Editing a nanobody against a Weissella pyridoxamine 5'-phosphate oxidase family protein

The starting design is a 120-residue nanobody that rests its CDR1 and CDR3 loops against its target, a pyridoxamine 5'-phosphate oxidase family protein from Weissella.

Target sequence: MANFNEYVAAAGQLLVMATAVDNQPSTRIMGFAQSTEAPNKWYLVTDPASAKVAELDANSKVAFNTMMGEGGRRISSNKGTLVRSEKTWADVKHYFEENKGFMAGHPTPEQEIILELTFPSALLASFVEAPEVINF

Starting binder sequence: QVQLVESGGGLVQAGGSLRLSCAASGSIRTIYDAGWYRQAPGKQREVVATSFSDGSTYYADSVKGRFTISRDNDKNTVDLQMNNLKPEDTADYYCRALVWRPDGDAYFYWGQGTQVTVSS

Backbone model:
């Protein structure tokens, strides 16, 4: 079994997030962090007033693909669920605060909300080894 | 709406220098990763240099030691100083950047390009 956490480390901390409402998909790039609570529970930060939050309230089903890292390593899932978290920035900031690029994009994260991404399975893909589906 | 606009291209003698500038304008919070690419006639577009958000840089072997990428996040610019230019540096040069929008989302943008011609 490929080490899922090895792919998380290699793939960096950005992903393309796809949402859909009324058969209309939308995408954007977001920062993410893997939680210490579960390998397939990730945190994201977003402006509560943004259109994506209303879309997620209507439809929590999402797909994502991390950006490629070393060896083309990336993680994707078409079976994600993205919902508002009960956690606050204070609860999750330790996952993000050393990421200068993320912090530059989120200068007032205390005024934002936390999203939780979970997924029952993921595809590990790269240029250097065979792809693998991981089930959680 | 976000636009990347390149400037500074032109005709230069071999051994000369040019400075390309890429300015991001529109609804922008800041630039994340950004870089310069080039495409010579009949060739595929290739990376020249990248300025990563962590402060590190990448240079293609063909330009290492001659080109320097720099950025100014306050002005939302990414510049490429090109020294000791050679005829094989002749190409269209394109800026590409990952840009944070005010809503905390990021998107890739390309500029329209600026032509560099190095005469022998």
């Amino acid at each position: 079994m490929a080490n899922f956490n090895e792919y998380v480390a290699a793939a960096g901390q950005l992903l393309v997030m796809a949402t859909a409402v009324d058969n209309q998909p939308s995408t954007r790039i977001m920062g993410f962090a893997q939680s210490t609570e579960a390998p397939n529970k990730w945190y994201l930060v977003t402006d509560p007033a943004s259109a994506k939050v209303a879309e997620l309230d209507a439809n929590s089903k999402v797909a994502f693909n991390t950006m490629m890292g070393e060896g083309g390593r990336r993680i994707s899932s078409n079976k994600g669920t993205l919902v508002r978290s009960e956690k606050t920035w204070a609860d999750v900031k330790h996952y993000f605060e050393e990421n200068k690029g993320f912090m530059a994009g989120h200068p007032t994260p205390e005024q934002e909300i936390i999203l939780e991404l979970t997924f029952p399975s993921a595809l590990l893909a790269s240029f250097v080894e065979a792809p693998e589906v991981i089930n959680f | 709406q976000v636009q990347l606009v390149e400037s500074g291209g032109g005709l230069v003698q071999a051994g000369g220098s040019l400075r390309l500038s890429c300015a991001a304008s529109g609804s922008i919070r800041t630039i994340y990763d950004a870089g310069w690419y080039r495409q010579a006639p009949g060739k595929q577009r290739e990376v020249v240099a990248t300025s990563f958000s962590d402060g590190s840089t990448y240079y293609a072997d063909s330009v290492k030691g001659r080109f320097t990428i720099s950025r100014d996040n306050d002005k939302n610019t990414v510049d490429l100083q090109m020294n000791n230019l050679k005829p094989e540096d002749t190409a269209d040069y394109y800026c590409r950047a990952l840009v944070w929008r005010p809503d905390g989302d990021a998107y890739f943008y390309w500029g329209q390009g600026t032509q560099v011609t190095v005469s022998s």

Numbering runs sequentially along each chain and follows no antibody scheme. In CDR1, binder R29 hydrogen-bonds to the backbone of target G105, binder T30 meets target A104, and binder Y32 lies against target L14 and G101. In CDR3, binder W100 sits between target L14 and the helix bearing G101 and G105, while binder residues 105 to 108 run beside the target strand that carries R28 and I29. All structures here are computational predictions, and every outcome is calculated from the modelled interface rather than measured.

Each step edits the incumbent, meaning the best design so far.

Step 1. Q: Binder R101, in CDR3, has no lasting contact with the target. Is predicted binding impaired by R101L? A: Yes, it is impaired, and the starting design stays the incumbent. Leucine finds no steady partner either, so the contacts do not explain the loss. The arginine may matter indirectly, through its charge or the shape of the loop.

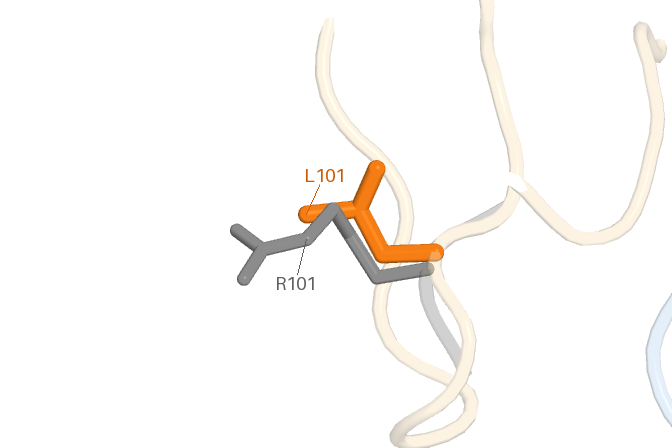
R101L, with no target residue near enough to draw; close-ups show the old side chain in gray, the new one in orange and target residues in blue. Each close-up shows one of several predicted models, with close polar atoms joined by dashes; the text goes by what most predictions agree on, which may be fewer bonds.

Step 2. Q: Binder D105, in CDR3, lies against target R28 and forms a salt bridge with target K52. In which direction does predicted affinity move with D105L? A: Sharply downward, so D105 stays. The variant cannot be placed reliably on the target. Leucine is similar in shape but uncharged, and probably makes a poor neighbour for two basic side chains.

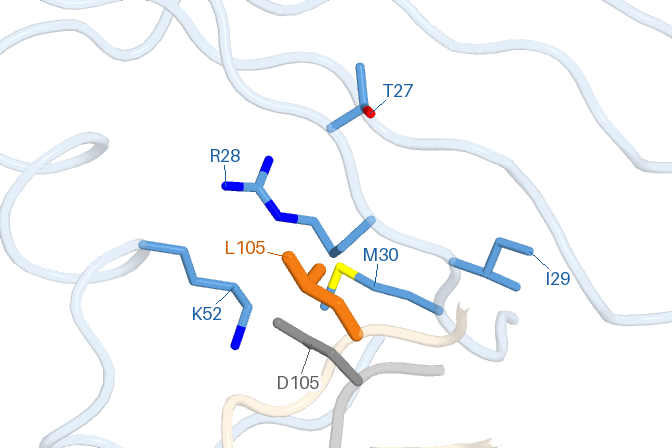
D105L laid onto the incumbent's pose, with target T27, R28, I29, M30 and K52.

Step 3. Q: Binder D103, in CDR3, only grazes target T46, D47, S50, K52 and E112. True or false: the D103K variant and the incumbent are predicted to bind about equally? A: False; the variant is predicted to bind far worse and is dropped. Its position on the target becomes uncertain. A positive charge near target K52 may be unwelcome, or the loop may need a short side chain here.

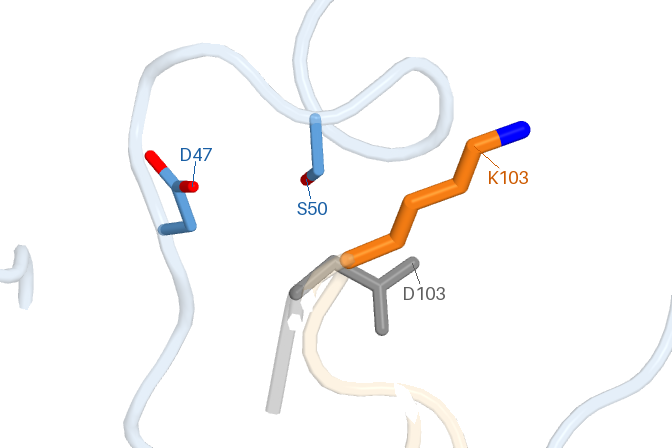
D103K overlaid on the incumbent's pose, beside target D47 and S50.

Step 4. Q: D105E keeps the binder's negative charge beside target R28 and K52 but lengthens the side chain by one carbon. Does it strengthen the modelled hold on the target? A: No, predicted binding gets much weaker, and the incumbent stands. No dependable binding arrangement emerges. Charge alone seems insufficient, which suggests that the salt bridge also depends on reach.

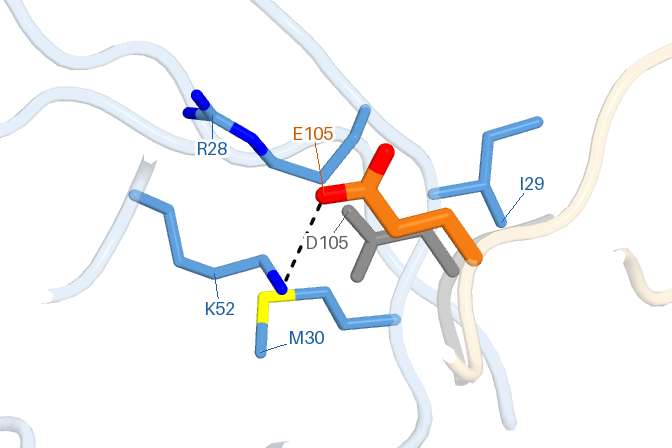
D105E with target R28, I29, M30 and K52.

Step 5. Q: D105N turns the binder acid that pairs with target K52 into an amide of nearly the same size. How would you summarise the predicted consequence? A: Greatly reduced binding, so the edit is discarded. The modelled complex is again unreliable. Asparagine can hydrogen-bond but cannot form a salt bridge, so size without charge appears insufficient too.

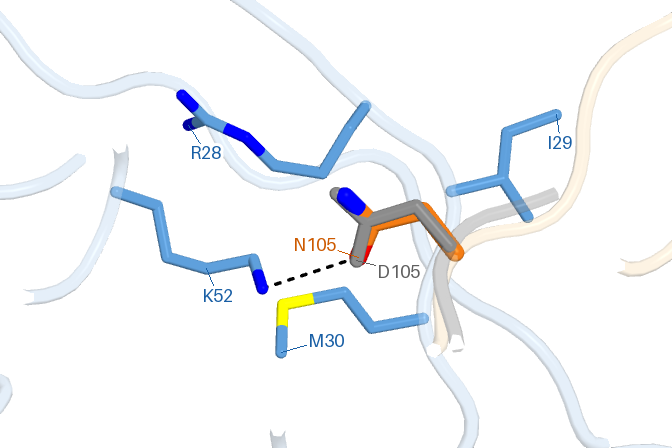
D105N beside target R28, I29, M30 and K52.

Step 6. Q: D105T puts a small, branched alcohol where the binder's aspartate meets target R28 and K52. Does it impair predicted binding? A: Yes, severely, and aspartate remains. The variant has no trustworthy placement. Taken together, the replacements suggest that this site needs a negative charge on a short side chain.

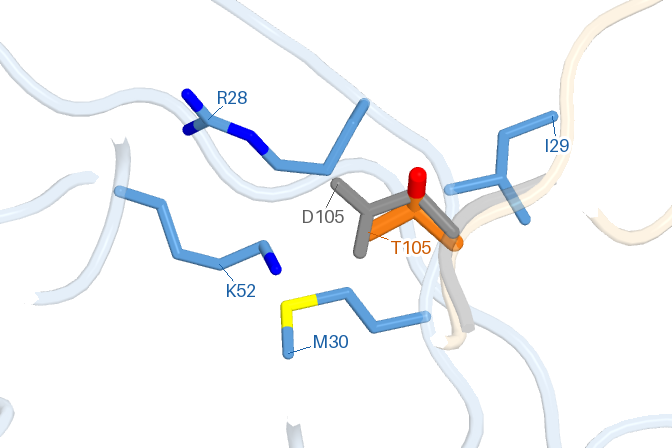
D105T near target R28, I29, M30 and K52.

Step 7. Q: Binder G104, in CDR3, just brushes target G105 and H106. Which way does computed affinity move with G104R? A: Steeply downward, leaving the incumbent unchanged. The prediction cannot settle where the binder sits. A long, charged arginine may crowd this spot or disturb a turn that glycine makes easily.

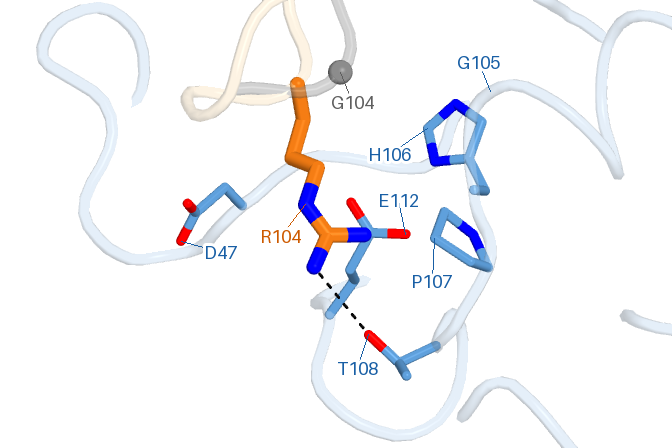
G104R with target D47, G105, H106, P107, T108 and E112.

Step 8. Q: Binder W100 presses against target L14, G105 and H106 and hydrogen-bonds to the backbone of target G101. True or false: W100E leaves predicted binding about the same? A: False; predicted binding is far worse, and W100 is kept. The new contacts cannot be assigned with confidence. Glutamate has neither the broad ring nor its hydrogen-bond donor, and probably brings charge into a partly nonpolar site.

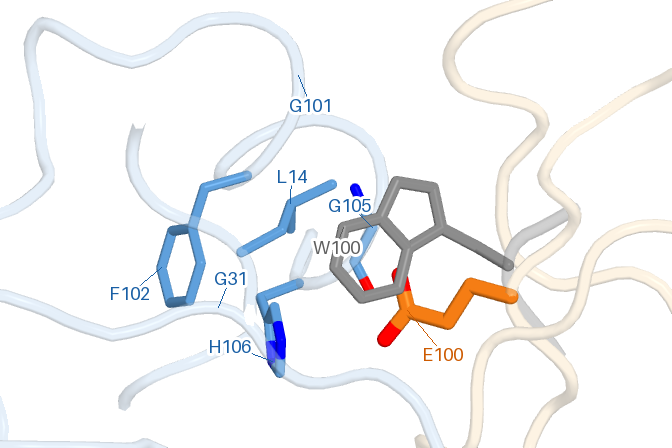
W100E laid onto the incumbent's pose, among target L14, G31, G101, F102, G105 and H106.

Step 9. Q: Binder F108, in CDR3, rests on target I29 and M67. Does F108D strengthen the predicted grip? A: No, modelled binding gets weaker, so F108 stays. The aspartate makes no steady contact. Binder W100 gains packing against target G101, and binder G104 gains a backbone hydrogen bond to target H106, but these apparently cannot make up for uncovering a hydrophobic patch.

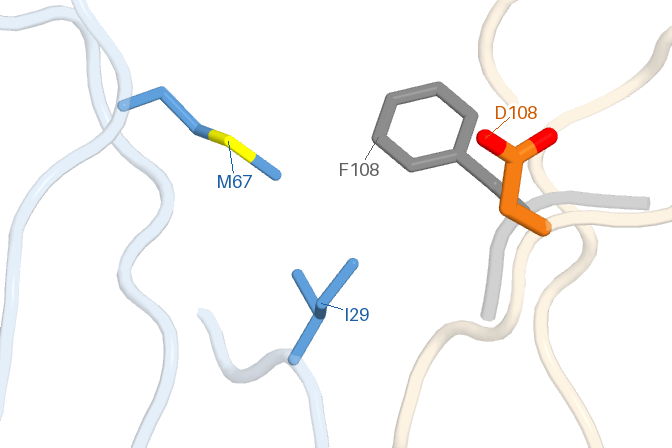
F108D with target I29 and M67.

Step 10. Q: Binder Y107, in CDR3, leans on target R28. What, in brief, is the predicted consequence of Y107E? A: Greatly enhanced binding, and this variant becomes the incumbent. The glutamate itself only skims target I29. Elsewhere, binder R29 gives up contact with target P107 and forms a salt bridge with target E112, while binder L98 meets target L14. An acid may suit the basic surroundings of target R28, although no salt bridge between them appears, so the benefit may be largely indirect.

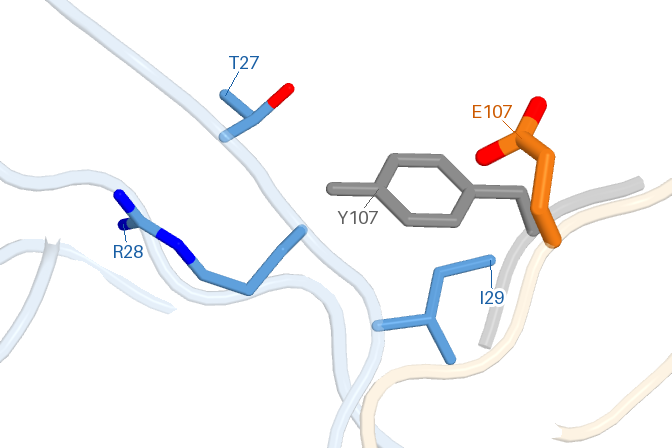
Y107E beside target T27, R28 and I29.

Step 11. Q: In the incumbent, which now carries Y107E, binder G104 makes only glancing contact with target H106. Is predicted binding impaired by G104A? A: Not at all; it is enhanced, and G104A is carried forward. The alanine sits against target T46, and binder D103 gains a backbone hydrogen bond to target K52, though binder W100 loses its packing with target H106. A methyl group plausibly fills a space too small for the arginine tried earlier.

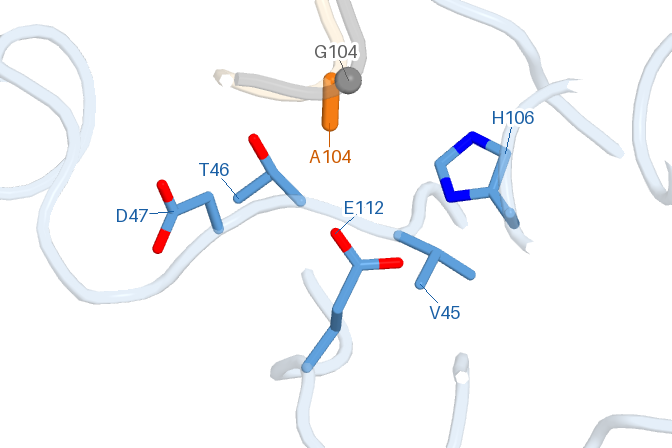
G104A with target V45, T46, D47, H106 and E112.

Step 12. Q: Binder Y32, in CDR1, contacts target L14 and G101. Where does predicted affinity go when Y32F removes its hydroxyl? A: Far downward, so the incumbent keeps tyrosine. Phenylalanine retains those contacts and adds target Q13, while binder L98 loses target L14. These small shifts do not explain so large a drop, and no hydrogen bond from the hydroxyl to the target is evident.

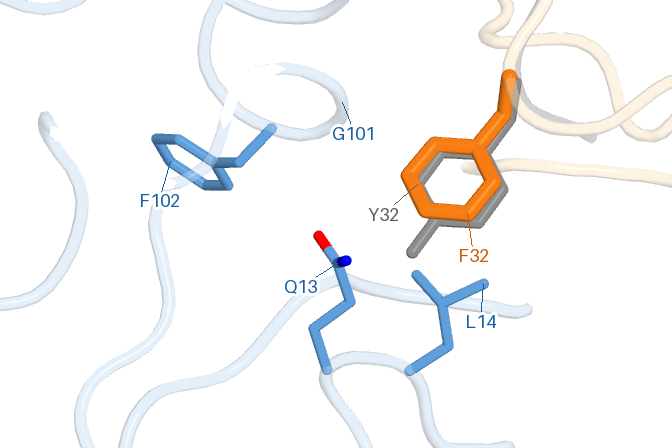
Y32F near target Q13, L14, G101 and F102.

Step 13. Q: Binder D103 now makes a backbone hydrogen bond to target K52. True or false: the D103Y variant is expected to bind about as well as the incumbent? A: False; it is predicted to bind much worse and is set aside. No clear docking position emerges. Since lysine also fares badly here, the short, acidic aspartate may help shape the loop or complement the nearby positive charge.

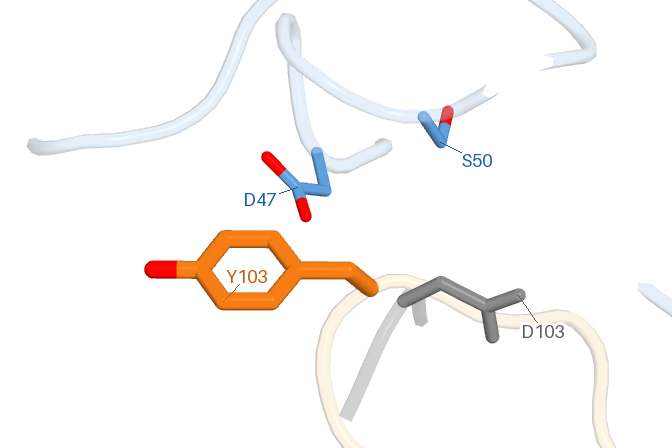
D103Y superimposed on the incumbent's pose, with target D47 and S50.

Step 14. Q: Binder A106, in CDR3, touches target I29, and their backbones share a hydrogen bond. Does A106L strengthen the modelled hold? A: Yes, predicted binding strengthens, and A106L joins the incumbent. Leucine keeps those interactions and also reaches target L14 and M30. Binder L98 and W100 lose contact with target L14, W100 now lies against target F102 and H106, and binder D103 adds a backbone hydrogen bond to target T46. The larger side chain probably covers the hydrophobic strand surface more fully, letting the tryptophan settle toward the helix.

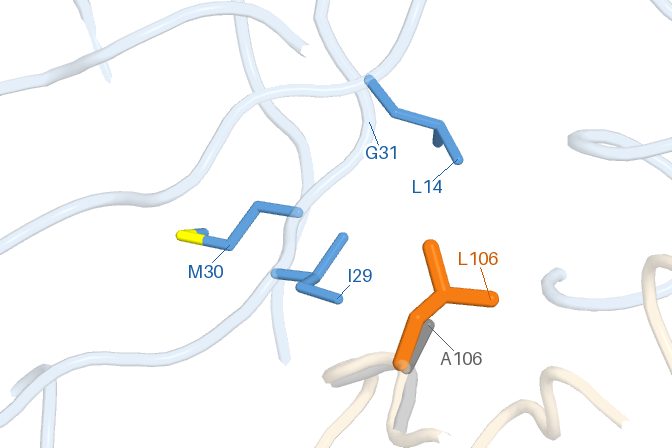
A106L with target L14, I29, M30 and G31.

Step 15. Q: Binder W100 now contacts target F102, G105 and H106 and still hydrogen-bonds to the backbone of target G101. How would you sum up the predicted effect of W100L? A: Much reduced binding, so tryptophan stays. The variant's placement is too uncertain to read contacts from. With both leucine and glutamate faring badly, the site likely needs the large flat ring, its hydrogen bond, or both.

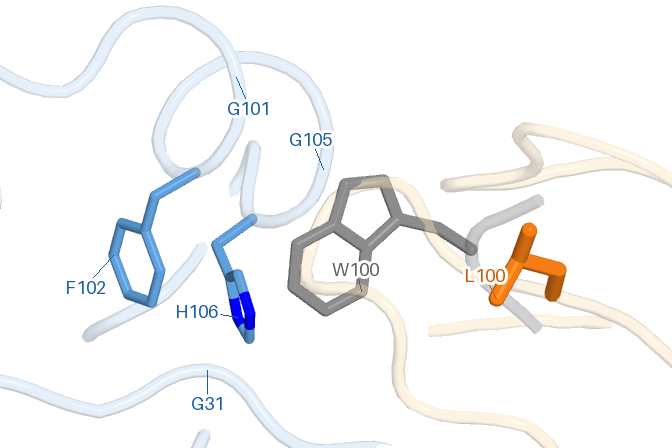
W100L among target G31, G101, F102, G105 and H106.

The best design overall is G104A/A106L/Y107E. It is predicted to bind far better than the starting design, and its interface is modelled with confidence.

Final binder sequence: QVQLVESGGGLVQAGGSLRLSCAASGSIRTIYDAGWYRQAPGKQREVVATSFSDGSTYYADSVKGRFTISRDNDKNTVDLQMNNLKPEDTADYYCRALVWRPDADLEFYWGQGTQVTVSS

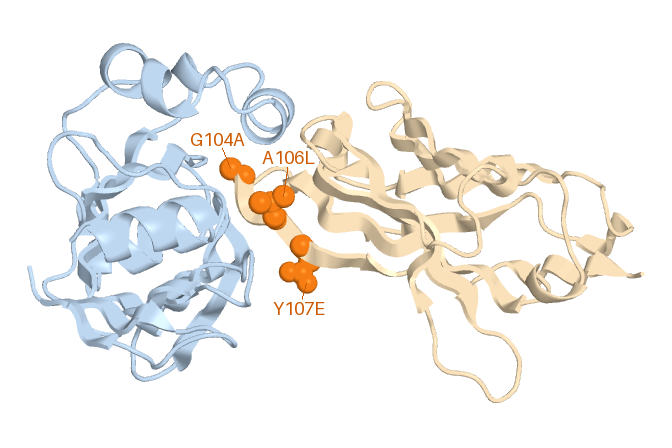
The whole final complex, with the target in pale blue, the binder in pale orange and the G104A/A106L/Y107E side chains as orange spheres.

What, then, does this target want from a binder? The predictions favor an interface carried mainly by CDR3, with tryptophan at binder position 100 against the target helix and aspartate at 105 beside target R28 and K52. They favor hydrophobic side chains over target L14, I29, M30 and M67, supplied by binder L106 and F108. Around these, they prefer the binder to have aspartate at 103, a small alanine at 104, and glutamate rather than tyrosine at 107. Binder Y32 and R101 are also preferred to their tested replacements, for reasons the contacts leave open. Binder R29 and T30 add contacts from CDR1, but alternatives there are untested.

The predictions disfavor changing the charge or reach of binder D105, losing the ring of W100 or the hydroxyl of Y32, placing long or bulky side chains at 103 or 104, and putting an acid at 108.